Mutations in a nanobody designed against FbpA

The target is the Fur-regulated basic protein FbpA from Bacillales, or possibly one domain of it.

Target sequence: MYKLTNAQQLLLFQLSKPYHDGEKHHPKDAYNTRTVESLVKLKLIEEYHYNRFLHGAIRLTDEGKRTLMDL

Starting nanobody, numbered sequentially along the chain: QVQLQESGGGLVQAGGSLRLSCKASGITSNIKIMTWYRQAPGKERELVALIYRSGNTLTVDSVKGRFTISRDNVQNTVYLEMNNLKPEDTAVYYCNALRSSDMRHYWGQGTQVTVSS

In silico complex, binder last:
């Protein structure tokens, strides 16, 4: 069980739904850099290429989904 | 599969209080997180507070100390108690439920809260 900050928990929850109605992919740039980096290090989120976003996208890993549901 | 129905909105003077309710029906056993969102005219929908199945809660800073989320697992209902209301709290408030089995979000229709000065 991870001891996550409120910011980390909030980001996991935000990634559990589409970014907004016209865009399901989450831009990395939309979120706090430190929070993103910490969750990537924990392997709870991952970065990936998406051609509409200059600095990439982020999504929950399988472990991230499981961690969110165990909170 | 999950239906959410909000109630308790209305018109209230600044400094007043309201209690919103959101009743979940249908297949509710896999609901892990329930959330209140709000959307003011011309703005994007924003998270206000959420409650995990464990009973743990998270509340955004702008309403911390004024709004309290709670849930009643017997009635499958989540509440948002809103105190010391301000005009900037005026919005349509939406209930959301996240089901664990499919990671699917279910939304209510919304209830209007209007805070007059």
């Amino acid at each position: 069980m991870y001891k996550l900050t409120n910011a980390q928990q909030l980001l996991l929850f935000q990634l559990s739904k589409p970014y907004h109605d016209g865009e399901k992919h989450h831009p990395k740039d939309a979120y706090n850099t430190r929070t993103v980096e910490s969750l990537v290090k924990l392997k709870l989120i991952e970065e990936y290429h998406y051609n509409r976003f200059l600095h990439g996208a982020i999504r929950l890993t399988d472990e991230g989904k499981r961690t969110l549901m165990d909170l | 599969q999950v239906q959410l129905q909000e109630s308790g909105g209305g018109l209230v003077q600044a400094g007043g209080s309201l209690r919103l309710s959101c009743k979940a029906s249908g297949i509710t056993s896999n609901i892990k997180i329930m959330t209140w969102y709000r959307q003011a005219p011309g703005k994007e929908r924003e998270l206000v507070a959420l409650i995990y199945r464990s009973g743990n809660t998270l509340t955004v800073d702008s309403v911390k100390g004024r709004f309290t989320i709670s849930r009643d697992n017997v009635q499958n209902t989540v509440y948002l108690e809103m105190n010391n209301l301000k005009p900037e709290d005026t919005a349509v408030y939406y209930c959301n439920a996240l089901r664990s089995s499919d990671m699917r979000h279910y939304w209510g229709q919304g209830t209007q809260v209007t805070v007059s000065s």

All structures and binding effects described here are computed rather than measured, and may be mistaken.

The first candidate carries Tyr52Phe in the nanobody's CDR2, where the tyrosine hydrogen-bonds to target Gln9 and rests against the target's terminal Leu71. The modelled interface improves greatly, and this becomes the working design. Phe52 lies against both residues, while binder Asn56 takes over the hydrogen bond to Gln9 and binder Leu47 loses contact with target Phe13. The ring may settle better here, with a neighbour meeting the polar needs of Gln9.

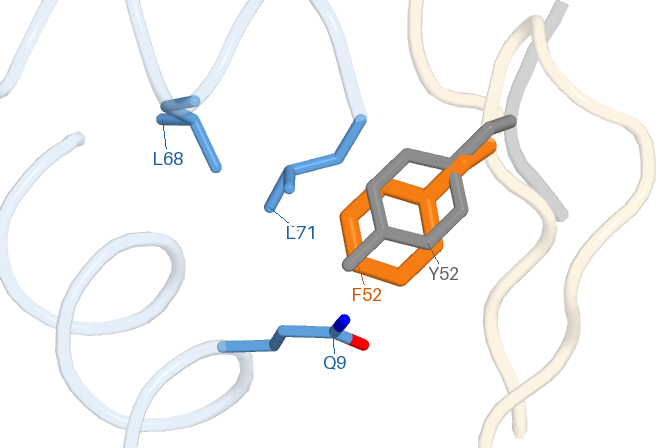
Tyr52Phe beside target Gln9, Leu68 and Leu71, with the old side chain gray, the new one orange and target residues blue. Dashes in these pictures mark polar contacts in a single prediction; the discussion ignores those that don't recur across predictions.

Arg53Lys changes the adjacent CDR2 residue, which only grazes target Leu71. The mutation is predicted to be harmless but brings no gain, and is not kept. Lysine makes the same marginal contact and preserves the charge.

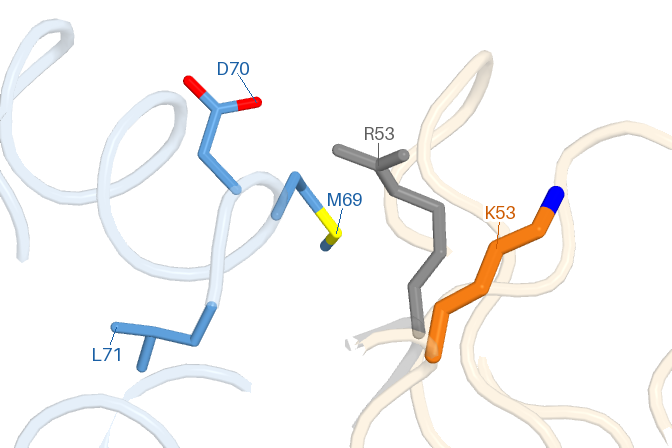
Arg53Lys near target Met69, Asp70 and Leu71.

The next candidate combines Lys32Ile, Ile33Tyr and Thr35Val in CDR1 with Leu58Asn in CDR2. On the target, Lys32 touches Met69, Ile33 touches Phe13 and Leu68, Thr35 touches Phe13, and Leu58 covers Asn6, Gln9 and Leu10. The predicted effect is strongly negative, and the candidate is dropped. No reliable binding arrangement emerges. Crowding by the tyrosine or loss of the leucine's nonpolar surface could be responsible, but the mutations cannot be separated.

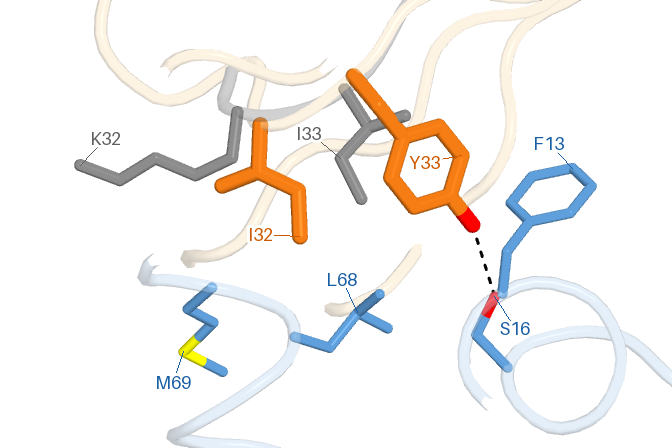
Ile33Tyr and Lys32Ile with target Phe13, Ser16, Leu68 and Met69.

Ile33Arg, Thr35Ser, Phe52Tyr and Leu98Ile are applied together. Ile33 and Thr35 border target Phe13, with Ile33 also reaching Leu68; Phe52 meets Gln9 and Leu71, and Leu98 in CDR3 meets Met69. This candidate is predicted to bind far worse and is set aside. Its placement on the target is uncertain. Burying a charged arginine between Phe13 and Leu68 would plausibly be costly, though that change is not tested alone.

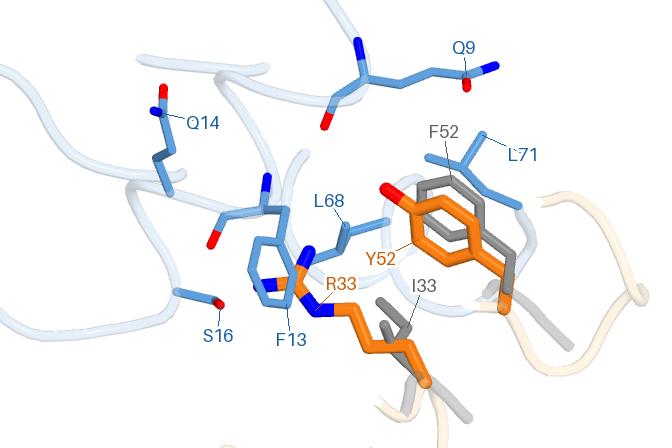
Ile33Arg and Phe52Tyr, overlaid on the earlier design's pose, near target Gln9, Phe13, Leu68 and Leu71.

Met103Phe alters a CDR3 residue that lies against Lys65 and Met69, on a helix near the target's C-terminus. The mutation is predicted to improve binding and enters the working design. Phe103 keeps those contacts and extends to target Ser16, Leu68 and the strand residue Leu60. A broad, rigid ring probably fills this largely nonpolar space more completely than the slender methionine.

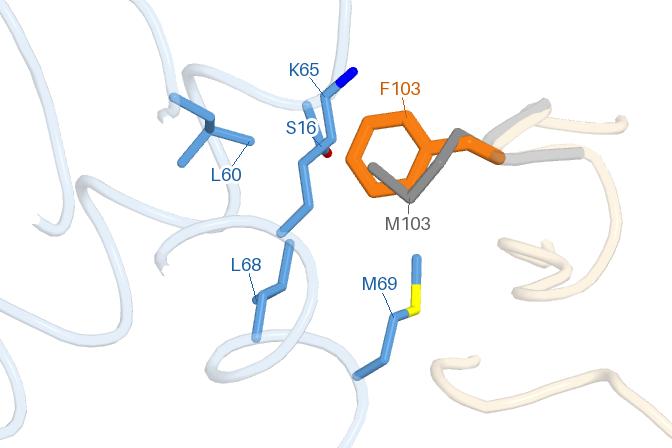
Met103Phe among target Ser16, Leu60, Lys65, Leu68 and Met69.

In CDR2, Leu50Val shortens a side chain that sits against target Phe13. The modelled interface is essentially unchanged, so leucine stays. Valine still reaches Phe13, suggesting that a smaller aliphatic group is sufficient.

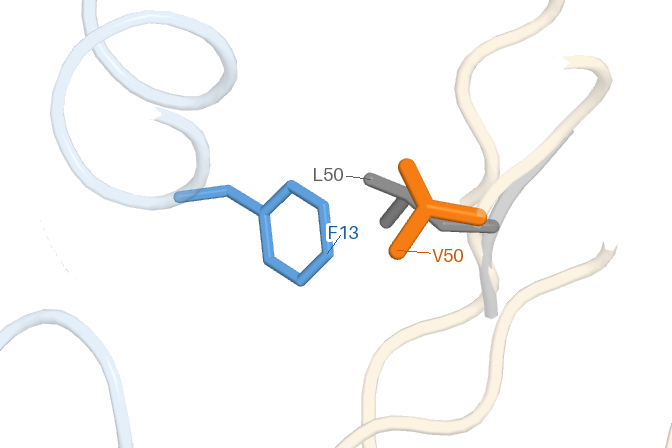
Leu50Val next to target Phe13.

Leu50Phe enlarges the same side chain at its contact with target Phe13. The modelled interface deteriorates sharply, and leucine is again retained. Phe50 touches target Leu10 as well as Phe13, and binder Leu47 regains Phe13, but the hydrogen bond from binder Asn56 to target Gln9 disappears. Since leucine and valine both fit, the ring may be too bulky and may displace its neighbours. Additional contacts need not mean a better fit.

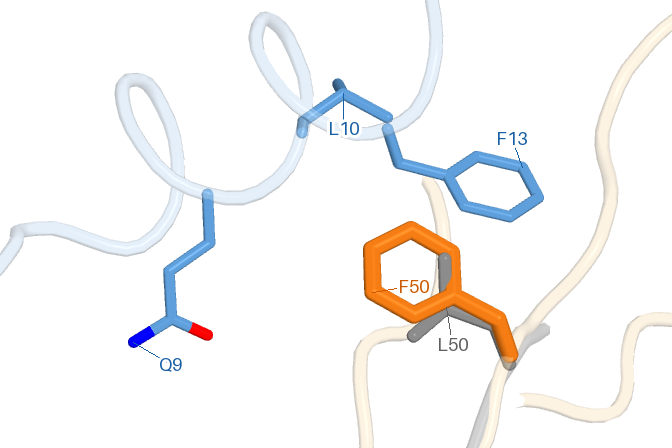
Leu50Phe with target Gln9, Leu10 and Phe13.

Another candidate brings together Ile33Met, Phe52Ser, Leu58Met and Phe103Pro. The original residues span the site: Ile33 at target Phe13 and Leu68, Phe52 at Leu71, Leu58 at Asn6, Gln9 and Leu10, and Phe103 in the space around Leu60. The combination is predicted to be very harmful and is discarded. It has no dependable docked position. Both aromatic rings are removed and proline restricts the CDR3 backbone, any of which could contribute.

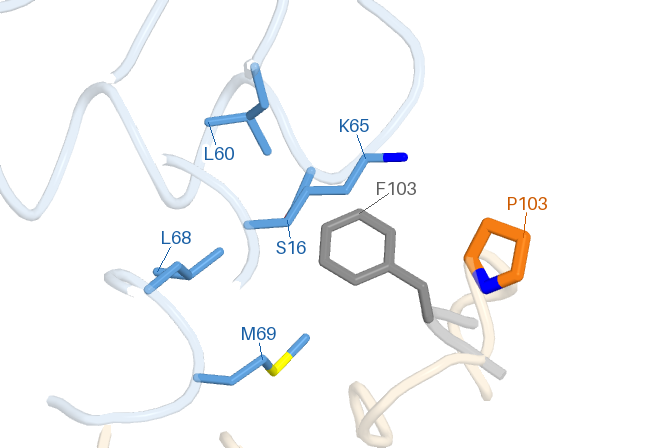
Phe103Pro, overlaid on the earlier design's pose, with target Ser16, Leu60, Lys65, Leu68 and Met69.

Ile31Thr in CDR1 and Arg53Lys in CDR2 are paired with Ser100Ala and Ser101Thr in CDR3. Ile31 and Ser101 have no persistent target contact, Arg53 grazes Leu71, and Ser100 touches Met69. The predicted effect is positive, and all four mutations join the working design. Lys53 now forms a salt bridge with target Asp70. Ala100 stays against Met69, Thr31 brushes it and binder Ile33 newly reaches it, while Thr101 remains clear of the target. The salt bridge is an attractive explanation, but Arg53Lys alone neither formed it nor helped, so the gain seems to involve the accompanying changes.

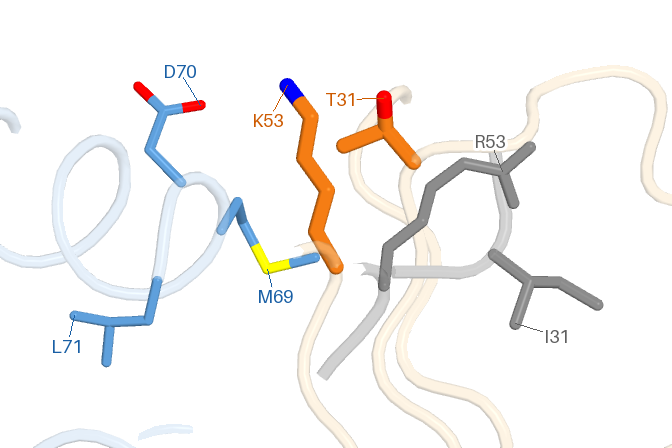
Arg53Lys and Ile31Thr near target Met69, Asp70 and Leu71.

The following candidate contains Ile33Gln, Phe52Thr, Lys53Ile and Phe103Leu. Beforehand, Ile33 contacts target Phe13, Leu68 and Met69, Phe52 contacts Gln9 and Leu71, Lys53 pairs with Asp70, and Phe103 sits between Ser16, Leu60 and the helix bearing Met69. The set is predicted to impair binding severely and is not adopted. The complex cannot be modelled with confidence. Losing the charge pair and both rings while making position 33 polar probably removes too much at once.

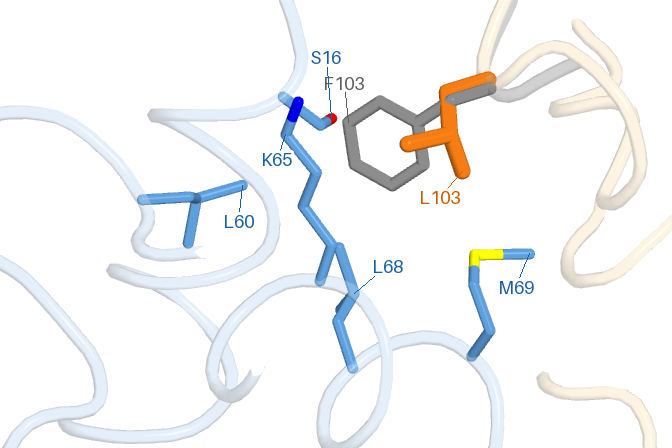
Phe103Leu, overlaid on the earlier design's pose, with target Ser16, Leu60, Lys65, Leu68 and Met69.

Asn30Ser and Met34Leu affect CDR1 residues with no lasting target contact, and the accompanying Arg99Ser affects a CDR3 residue that only skims Met69. The predicted effect is neutral, and the working design stands. Ser30 and Leu34 stay off the target and Ser99 skims Met69 as before, consistent with positions that contribute little directly.

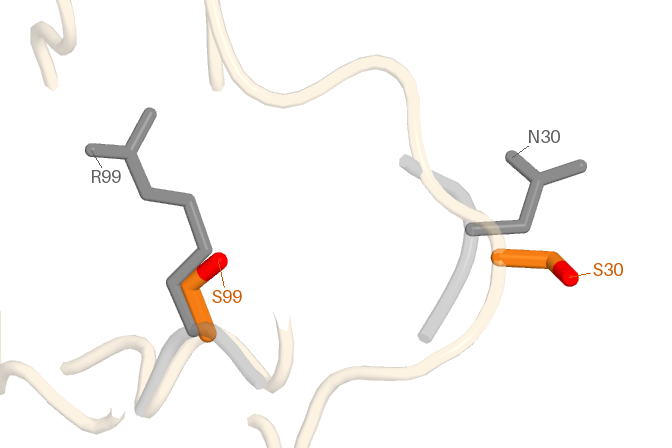
Arg99Ser and Asn30Ser, with no target residue close enough to be drawn.

Thr57Arg, Arg99Leu and Ala100Ser come next. Thr57 in CDR2 does not consistently touch the target, whereas Arg99 lightly meets Met69 and Ala100 rests on it. Together they are predicted to be harmless, without benefit, and are not carried forward. The contact pattern is unchanged. Position 100 appears to accept either small residue, and leucine at 99 finds no additional surface to cover.

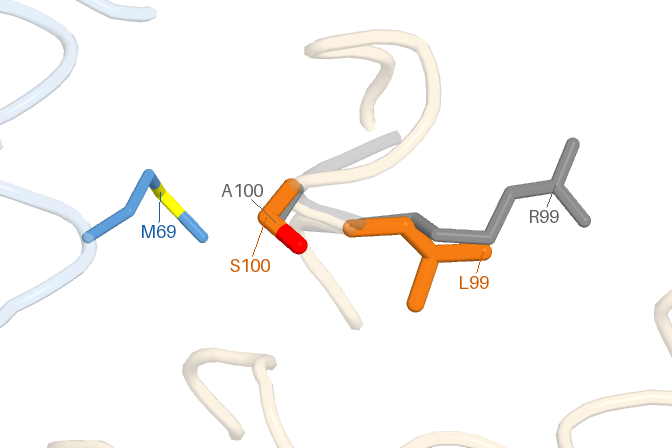
Ala100Ser and Arg99Leu beside target Met69.

A further candidate has Leu50Lys, Leu58Ile, Leu98Phe and Ala100Gly. Leu50 faces target Phe13, Leu58 lies along the same helix at Asn6, Gln9 and Leu10, and Leu98 and Ala100 flank Met69. Here the modelled interface deteriorates greatly, and the candidate is rejected. With no trustworthy pose, the cause is open. A charge beside Phe13 and extra bulk at position 98 are both reasonable suspects.

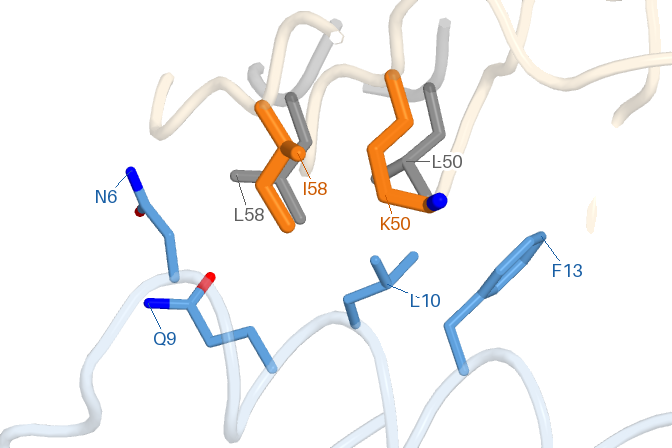
Leu58Ile and Leu50Lys with target Asn6, Gln9, Leu10 and Phe13.

Ile33Trp, Phe52Ile and Leu98Tyr redistribute the aromatic side chains. Ile33 nestles among target Phe13, Leu68 and Met69, Phe52 lies on Gln9 and Leu71, and Leu98 adjoins Met69. The resulting nanobody is predicted to bind much worse and is not kept. It finds no well-defined position on the target. Large rings at 33 and 98 may overfill the centre of the interface, although the loss of Phe52 could also matter.

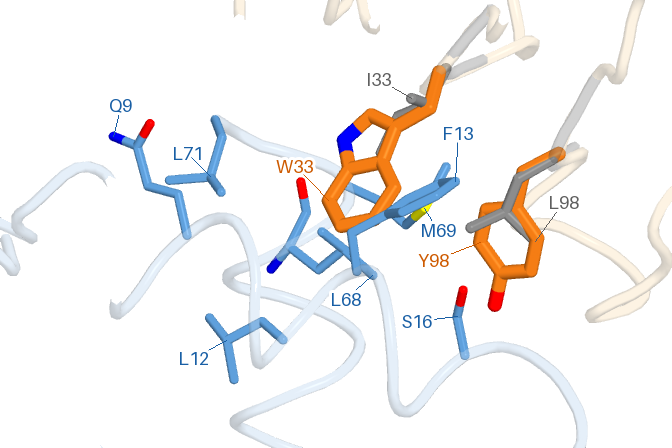
Ile33Trp and Leu98Tyr, overlaid on the earlier design's pose, near target Phe13, Leu68 and Met69.

Ser29Phe and Lys32Ala in CDR1 are combined with Arg99Ser in CDR3. Ser29 has no stable target contact, and Lys32 and Arg99 only brush Met69. The combination is predicted to be helpful and becomes the working design. Neither Phe29 nor Ala32 engages the target steadily, and Ser99 remains marginal. Elsewhere, binder Leu47 returns to target Phe13 and Lys53 packs against Asp70. The mutated residues' own contacts do not explain the gain, which may reflect a shift in loop shape and cannot be assigned to one mutation.

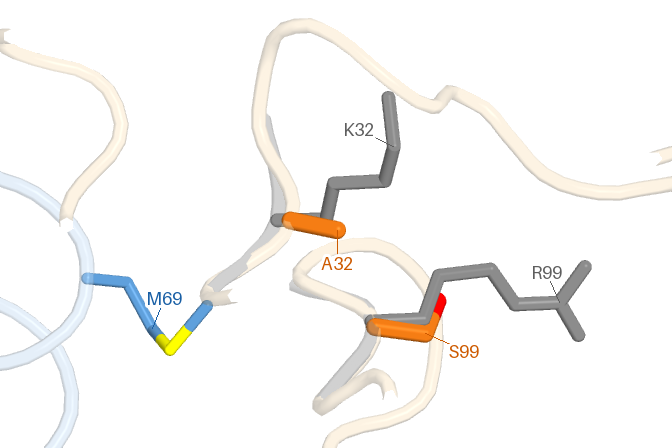
Arg99Ser and Lys32Ala near target Met69.

Phe52Tyr, now on its own, restores the hydroxyl to the ring lying against target Gln9 and Leu71. The reversion is predicted to leave binding about the same, and phenylalanine stays. Tyr52 keeps both contacts and hydrogen-bonds to Gln9. The large early advantage of phenylalanine therefore seems to depend on the surrounding sequence, rather than on the hydroxyl being inherently unsuitable.

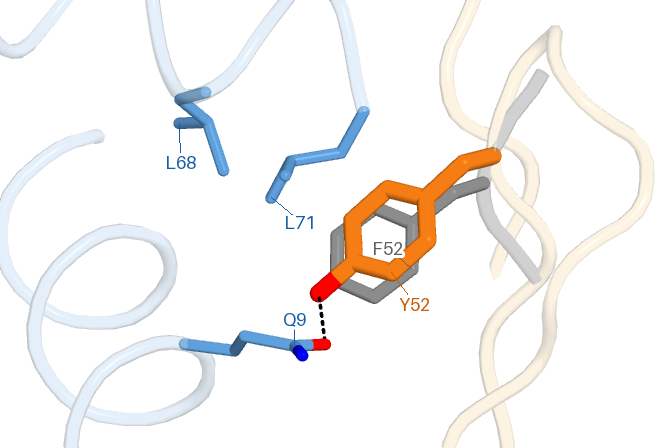
Phe52Tyr beside target Gln9, Leu68 and Leu71.

Phe52Asn exchanges that ring, with its contacts to target Gln9 and Leu71, for a short amide. This is predicted to impair binding and is not retained. Asn52 hydrogen-bonds to the backbone of Leu71, but the ring's packing is gone, binder Ser54 loses its backbone hydrogen bond with Leu71, and binder Leu58 leaves Gln9. Taken with the tyrosine result, this suggests that an aromatic ring helps seat CDR2 on the target.

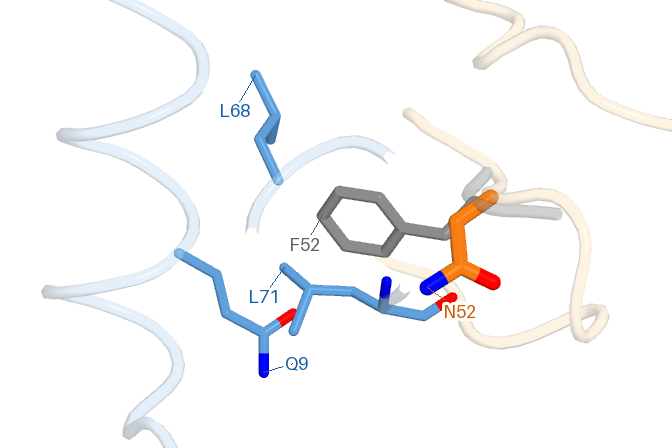
Phe52Asn beside target Gln9, Leu68 and Leu71.

Thr35Tyr, Phe103Asp and His105Thr are introduced together. Thr35 abuts target Phe13, and Phe103 contacts Ser16, Leu60, Lys65, Leu68 and Met69. His105 in CDR3 lies against Phe13, Ser16 and Lys17, hydrogen-bonding to both the side chain and backbone of Ser16. The predicted effect is strongly negative, and the working design is unchanged. No credible pose is obtained. Crowding at Phe13, a charge in a mostly nonpolar space and loss of the histidine's bonds are all possible causes.

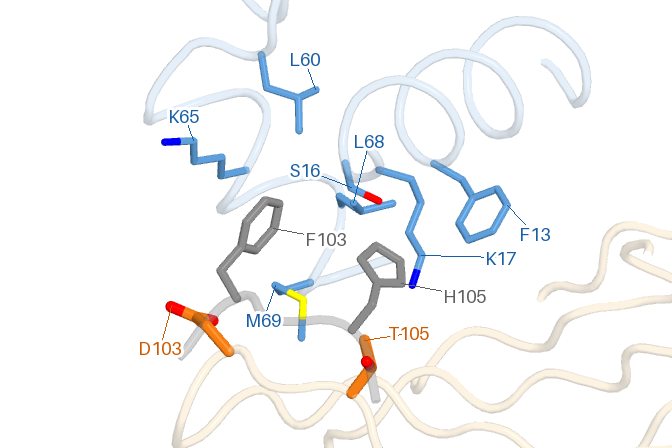
Phe103Asp and His105Thr with target Phe13, Ser16, Lys17, Leu60, Lys65, Leu68 and Met69.

The best design overall is thus the working design carrying Ser29Phe, Ile31Thr, Lys32Ala, Tyr52Phe, Arg53Lys, Arg99Ser, Ser100Ala, Ser101Thr and Met103Phe. It is predicted to bind far better than the starting nanobody, with a confidently modelled interface.

Final sequence: QVQLQESGGGLVQAGGSLRLSCKASGITFNTAIMTWYRQAPGKERELVALIFKSGNTLTVDSVKGRFTISRDNVQNTVYLEMNNLKPEDTAVYYCNALSATDFRHYWGQGTQVTVSS

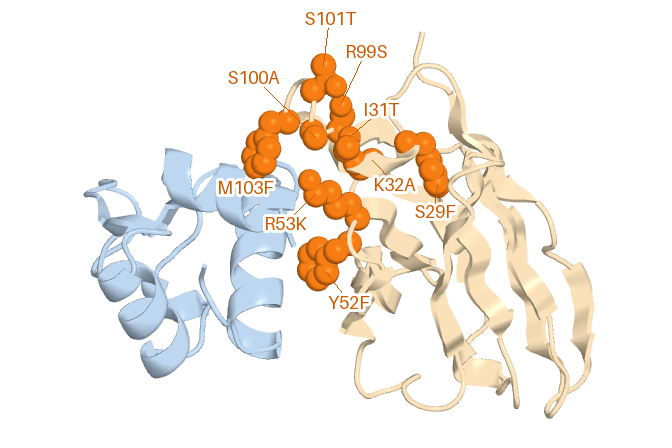
The final complex, with the target pale blue, the binder pale orange and side chains that differ from the start as orange spheres.

The predictions favor a binder that covers target Phe13, Leu68 and Met69 with compact, mostly nonpolar side chains. Binder Ile33, Thr35, Leu50, Leu98 and framework Leu47 surround Phe13, with Ile33 and Leu98 also reaching Met69. Aromatic rings are favored on either side: phenylalanine at 103 in the space by target Leu60, and phenylalanine or, in the final background, tyrosine at 52 against Gln9 and Leu71. Binder Leu58 covers target Asn6, Gln9 and Leu10, and framework Tyr37 meets Lys17. The favored design also has polar anchors at the rim, with binder His105 bonded to target Ser16, Lys53 paired with Asp70, and the Ser54 backbone bonded to that of Leu71. Peripheral positions such as 30, 57 and 99 appear tolerant.

The predictions most clearly disfavor a ring at position 50, where leucine or valine suffices, and a small polar residue such as asparagine at 52. They also argue against bulky or charged replacements in the nonpolar centre, although that evidence comes mostly from combined mutations: every candidate that changes several of the central contacts at once loses a reliable pose.